Designing a minibinder against a Pseudomonas DUF1652 protein

The target is a DUF1652 domain-containing protein from Pseudomonas, possibly just one domain of it.

Target sequence: MRRSFPAACVLLQEHFAPLGVDASMDSPHSMLVRILQPGTGATLLSIAGIACSTSLHRDDIARIIDEIESDMRLLQPQLLSRHC

Starting binder, 93 residues: SPPNGKPAVAVRIEGKGMPPVILLYKKEVTARRIADEAFAVLAAAGVKADDFNISIAVAPSEDLSAKEAVEKSKSLNKEVMKDVRERLRKLNQ

A model of the two together, with the target as the first chain:
């Protein structure tokens, strides 16, 4: 099933809750994602140039999630719920 | 604070069918320059835009001027781009 970019953004917001997710397309083939602190809205991680399209398969959404989590692990590991 | 400085920026370069190449930097200006050069080198080598992607992830950090970034990255840039080019060429056989 293909989803629109706004619908895919809702799925990202649900996956990363309670962190905020602000996503927008910065070209027809790439997106900017900001991971936000709950309550304050402060940007904790900003990722530009993630490959995407205006119509996204489930596999595309999974790839985007994996890329965001990989960048979290490298730069902001405390954001991953696996910490004690 | 940790004994070694924490990287604040990751440049991710992916080609079809290969693991990503991830480059870590302390400064966003350095990372953006490397990403721009990586794109130019891959394009000049004939890699189609649809066959690779470059992304930049930034965590909040101190700023440095673009002048410092350019001076510090010249020699590192040559070796990094050789490695990136070779990895992507191997994907095309």
């Amino acid at each position: 099933m293909r989803r629109s970019f706004p619908a895919a953004c809702v799925l990202l917001q649900e996956h990363f809750a309670p962190l905020g997710v602000d996503a927008s397309m910065d070209s027809p083939h790439s997106m900017l994602v900001r991971i936000l602190q709950p309550g304050t809205g402060a940007t904790l991680l900003s990722i530009a140039g993630i490959a995407c399209s205006t119509s996204l398969h489930r596999d595309d959404i999974a790839r985007i999630i994996d890329e965001i989590e990989s960048d979290m692990r490298l730069l902001q590991p405390q954001l991953l719920s696996r910490h004690c | 604070s940790p004994p070694n400085g924490k990287p604040a920026v990751a440049v991710r370069i992916e080609g079809k069918g290969m693991p990503p190449v991830i480059l870590l930097y302390k400064k966003e200006v350095t990372a953006r320059r490397i990403a721009d050069e990586a794109f130019a080198v891959l394009a000049a080598a004939g890699v189609k835009a649809d066959d690779f992607n470059i992304s930049i992830a930034v965590a909040p950090s101190e700023d440095l001027s673009a002048k410092e970034a350019v001076e510090k990255s010249k020699s590192l840039n040559k070796e990094v781009m050789k490695d990136v080019r070779e990895r992507l060429r191997k994907l095309n056989q």

The site comprises the target's strand from Leu44 to Ala51 and a helix carrying Glu67, Ser70, Asp71, Leu74 and Leu75, followed by Gln76. All structures and binding effects here are a prediction model's estimates, not measurements. Each mutation is made in the binder and compared with the current lead, the best design so far.

1. Problem: Binder Ala10, on the first strand, rests against target Leu75. What does A10K do? Solution: Predicted binding is weaker. The lysine forms a salt bridge with target Asp71 and touches Leu74 instead of Leu75, while binder Lys6 loses its hydrogen bond to the Leu75 backbone and binder Ile22 leaves Leu74. The new charge pair apparently cannot repay that disruption.

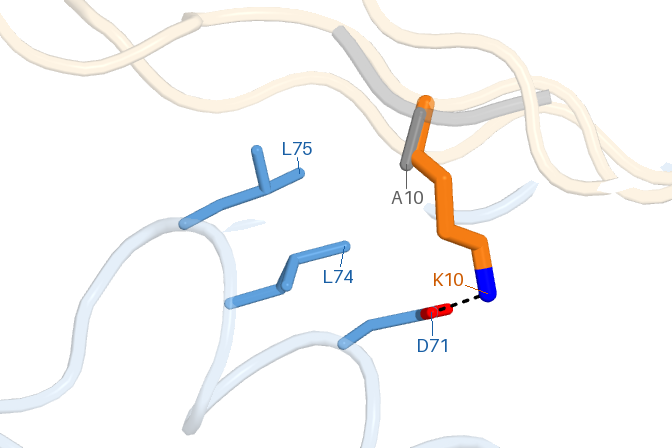
A10K near target Asp71, Leu74 and Leu75, with the old side chain gray, the new one orange and target residues blue. In every panel, a dashed line is a polar contact in that particular model; only those that persist from model to model count as bonds in the text.

2. Problem: Binder Pro7, in a loop, only grazes target Leu75. How does P7G fare? Solution: It scores below the lead. Glycine makes no lasting contact, and binder Lys6 loses its hydrogen bond to the Leu75 backbone. Proline's rigid ring probably helps hold this loop in place.

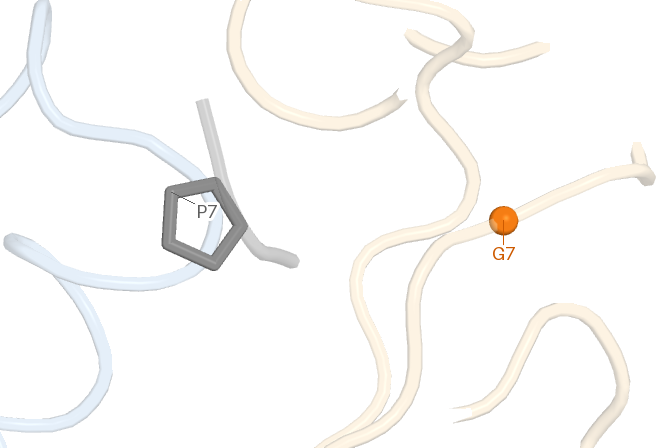
P7G, with the lead overlaid on the mutant's pose and no target residue close enough to draw.

3. Problem: Binder Ser55, on the third strand, lies against target Gly49 and hydrogen-bonds to Glu67. What follows from S55E? Solution: The predicted effect is strongly negative, and the model cannot place the binder reliably. Glutamate likely crowds this spot and brings a negative charge close to Glu67.

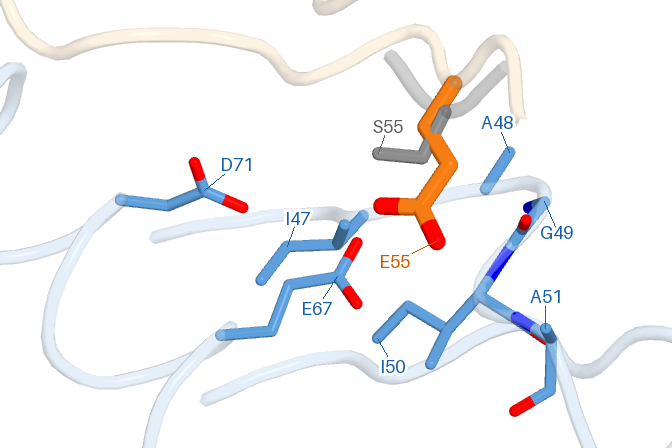
S55E overlaid on the lead's pose, near target Ile47, Gly49, Ile50 and Glu67.

4. Problem: Binder Ala57, on the same strand, nestles against target Ile47 and Asp71. What about A57V? Solution: Predicted binding is much weaker, with no dependable docking arrangement. Valine generally suits strands, but its two extra methyl groups may not fit here.

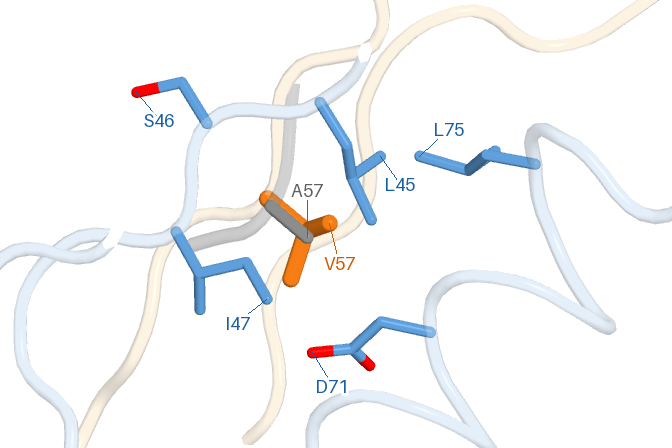
A57V beside target Ile47, Asp71 and Leu75.

5. Problem: Binder Arg12, on the first strand, lies along target Glu67, forms salt bridges with Glu67 and Asp71, and hydrogen-bonds to Ser70. How does R12H compare? Solution: It scores far below the lead, and its placement is uncertain. Histidine, shorter and mostly neutral, presumably cannot match arginine's reach and charge on this acidic helix.

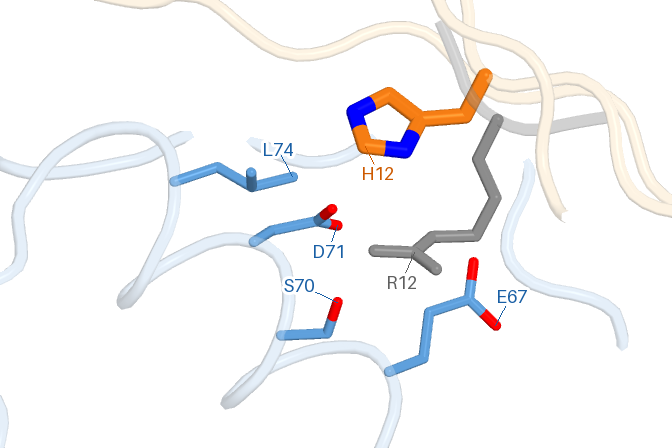
R12H overlaid on the lead's pose, near target Glu67, Ser70 and Asp71.

6. Problem: Binder Lys27 sits in a loop with no persistent target contact. What does K27A do? Solution: Predicted binding is much stronger, and this mutant becomes the current lead. Ala27 makes no contact either, but on the binder's second helix Ala66 now meets target Thr43, and Val70 meets Arg34 and Ser46. The effect seems indirect, perhaps through how the binder settles, and the contacts do not reveal its cause.

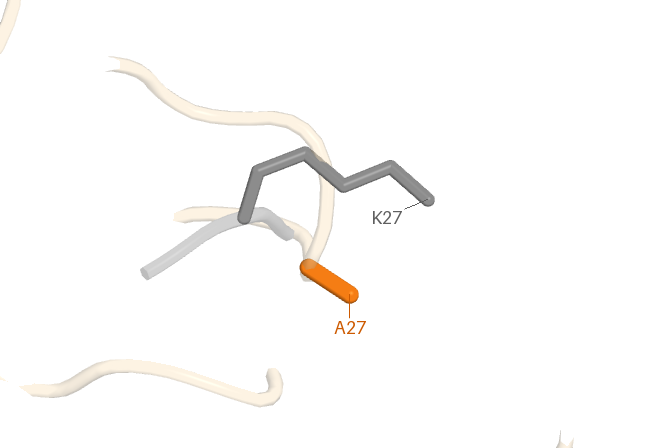
K27A, with no target residue close enough to draw.

7. Problem: Binder Pro19, in another loop, has no regular partner on the target. How does P19E fare? Solution: It is predicted to improve binding, so the current lead now carries P19E/K27A. Glu19 also stays out of contact, while binder Ser73 switches its hydrogen bond from the backbone of target Ala48 to Ser46. Whether that switch explains the gain is unclear.

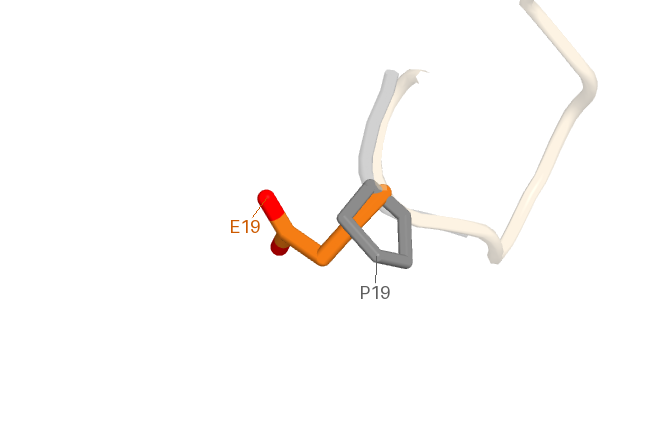
P19E, with no target residue near enough to show.

8. Problem: Binder Pro60, just past the third strand, leans on target Leu44. What happens with P60Y? Solution: The mutant scores far below the lead. The binder docks differently, and tyrosine finds no stable partner. A compact, rigid ring probably suits this end of the strand better than a bulky aromatic one.

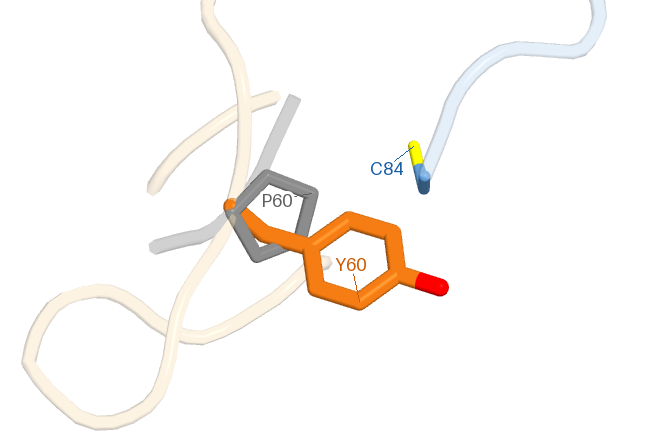
P60Y near target Cys84, with the lead overlaid on the mutant's pose.

9. Problem: In the current lead, binder Arg12 touches target Glu67 and hydrogen-bonds to Ser70. What is the effect of R12L? Solution: It is predicted to impair binding severely. The binder takes another position, where leucine has no lasting contact. A hydrocarbon side chain cannot donate a hydrogen bond and likely suits this polar patch poorly.

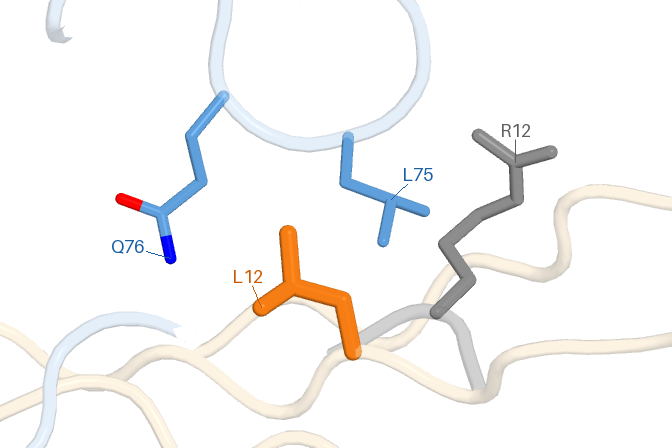
R12L near target Leu75 and Gln76, with the lead overlaid on the mutant's pose.

10. Problem: Binder Lys74, on the second helix, lies against target Leu32. How does K74M compare? Solution: Predicted binding is much weaker. The binder sits differently, and methionine keeps no target contact. Methionine might be expected to suit a leucine neighbor, so lysine's charged tip may matter in a way the contacts do not show.

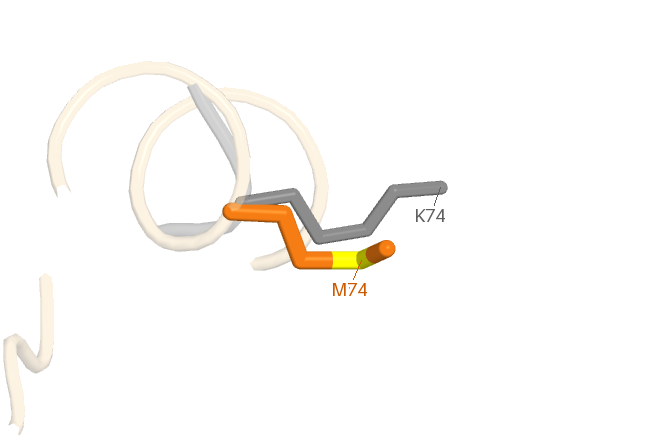
K74M, with the lead overlaid on the mutant's pose and no target residue within drawing range.

11. Problem: Binder Arg12 contacts target Glu67 and Ser70. What does R12E do? Solution: The predicted effect is strongly negative. The docking changes, leaving glutamate without a consistent partner. Repulsion from target Glu67 and Asp71 is plausible, but histidine and leucine also fare badly, so losing arginine may be the main cost.

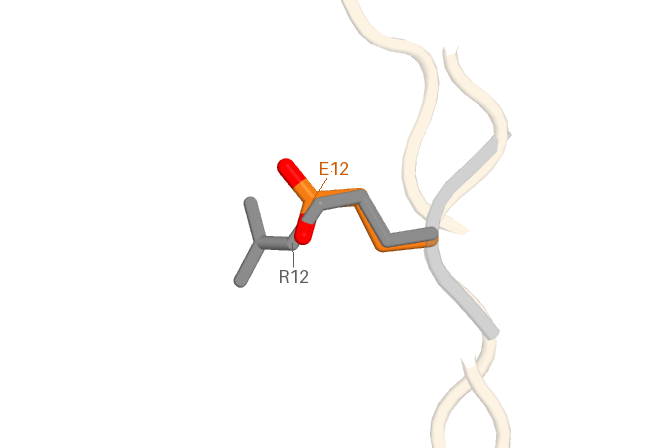
R12E, with the lead overlaid on the mutant's pose and no target residue close enough to draw.

12. Problem: Binder Ala57 sits against target Ile47 and Asp71. What follows from A57L? Solution: It scores far below the lead, and the model finds no trustworthy placement. Together with valine, this suggests a space too tight for larger hydrophobic side chains, whether they branch near the backbone or farther out.

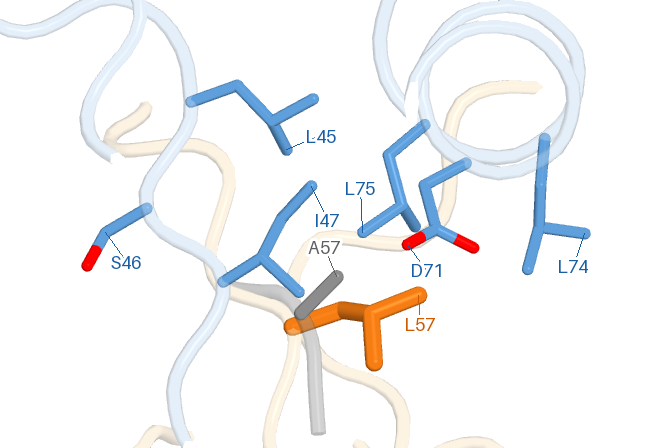
A57L among target Ile47, Asp71, Leu74 and Leu75.

13. Problem: Binder Asn53, on the third strand, hydrogen-bonds to the backbone of target Gly49. How does N53Y fare? Solution: It is predicted to impair binding greatly. The binder adopts another pose, with no sustained contact from tyrosine. The large ring probably cannot reproduce the short amide's hydrogen bond.

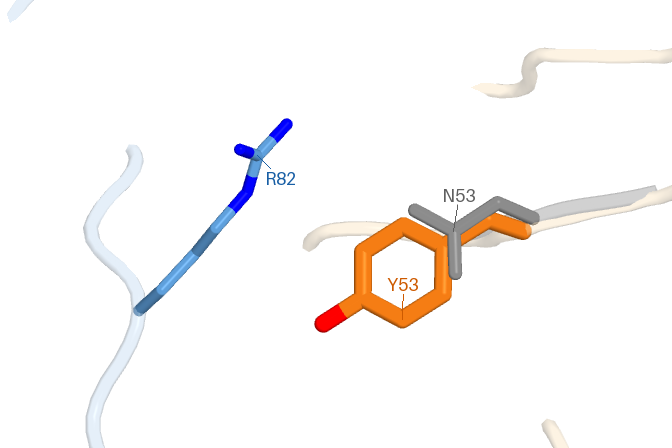
N53Y near target Arg82, with the lead overlaid on the mutant's pose.

14. Problem: Binder Ala69, on the second helix, just brushes target Ser46. What about A69D? Solution: Predicted binding is much weaker. Aspartate makes no stable contact and the binder shifts, separating its Pro7, Leu24 and Ser55 from target Leu75, Leu74 and Ile50, respectively. A charge may be hard to accommodate here, and aspartate also favors helices less than alanine does.

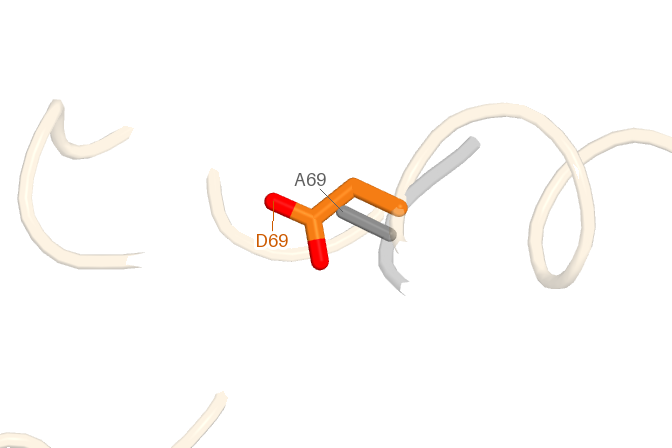
A69D, with the lead overlaid on the mutant's pose and no target residue near enough to show.

15. Problem: Binder Ala66, on the second helix, touches target Thr43. What does A66P do? Solution: Predicted binding is essentially unchanged, and the lead stays as it is. Proline keeps the Thr43 contact. It often breaks helices but can fit in their first turn, which may explain the tolerance here.

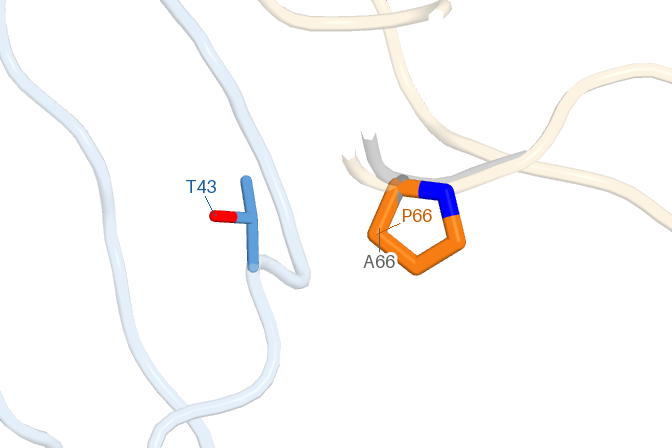
A66P beside target Thr43.

16. Problem: Binder Ile56, on the third strand, shares a backbone hydrogen bond with target Ala48. How does I56V compare? Solution: The predicted effect is strongly negative. That bond survives, but the binder shifts: its Ser55 leaves target Ile50, its Ala66 leaves Thr43, and its Glu14 moves away from the like-charged Glu67. Isoleucine's extra carbon may support packing within the binder that aligns strand and helix.

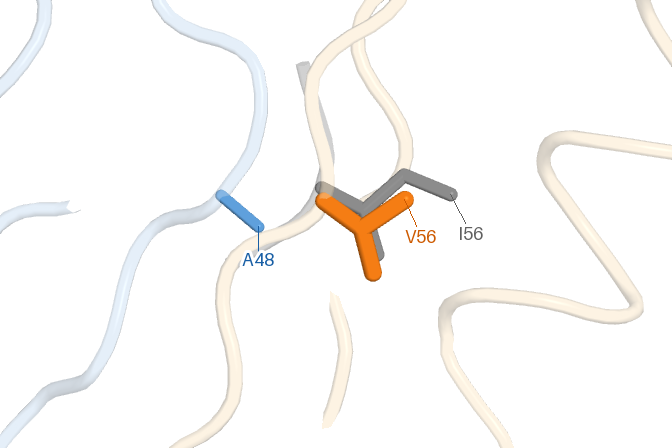
I56V beside target Ala48.

17. Problem: Binder Lys74 rests on target Leu32. What happens with K74D? Solution: The mutant scores far below the lead. The binder docks another way, and aspartate holds no target contact. Since methionine also fares badly, lysine's combination of length and positive charge may be what counts.

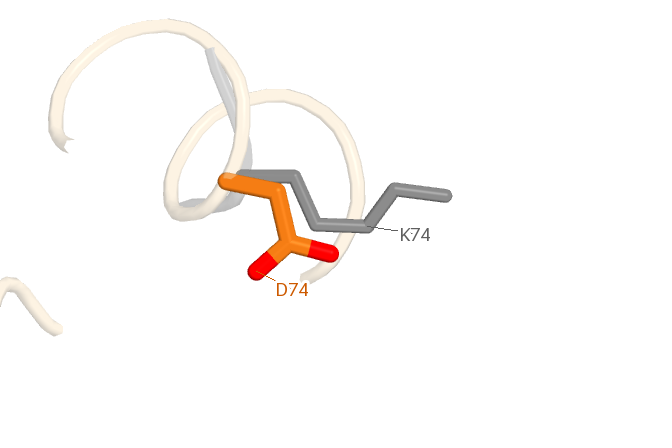
K74D, with the lead overlaid on the mutant's pose and no target residue close enough to draw.

The best design overall is P19E/K27A. Its predicted binding is much stronger than that of the starting design, and its interface is modelled with confidence.

Final sequence: SPPNGKPAVAVRIEGKGMEPVILLYKAEVTARRIADEAFAVLAAAGVKADDFNISIAVAPSEDLSAKEAVEKSKSLNKEVMKDVRERLRKLNQ

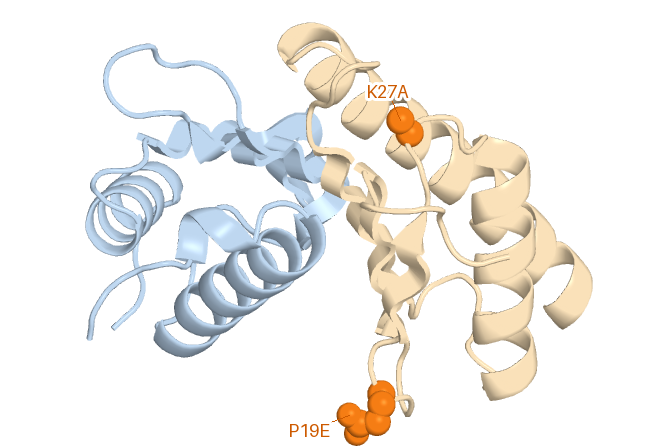
The final complex, with the target pale blue, the binder pale orange and the side chains changed by P19E/K27A as orange spheres.

The predictions favor a binder that pairs a strand with the target's own, through backbone hydrogen bonds from binder Ile56 and Val58 to target Ala48 and Ser46. Along that binder strand, they favor a short amide at 53, small side chains at 55 and 57, isoleucine over valine at 56, and proline just beyond at 60. Against the target's helix, they favor binder Arg12 by Glu67 and Ser70, with binder Pro7, Ala10, Ile22 and Leu24 providing nonpolar cover for Leu74 and Leu75.

The binder's second helix extends the modelled interface, with alanine or proline at 66 against target Thr43, a small Ala69, Val70 and Ser73 by target Ser46, and Lys74 on target Leu32. Outside the contact surface, binder Ala27 and Glu19 are preferred for reasons that remain unclear. The predictions argue against added bulk at binder positions 53, 57 and 60, acidic side chains at 12, 55, 69 and 74, glycine at 7, and a salt bridge from position 10 gained at the expense of nonpolar packing.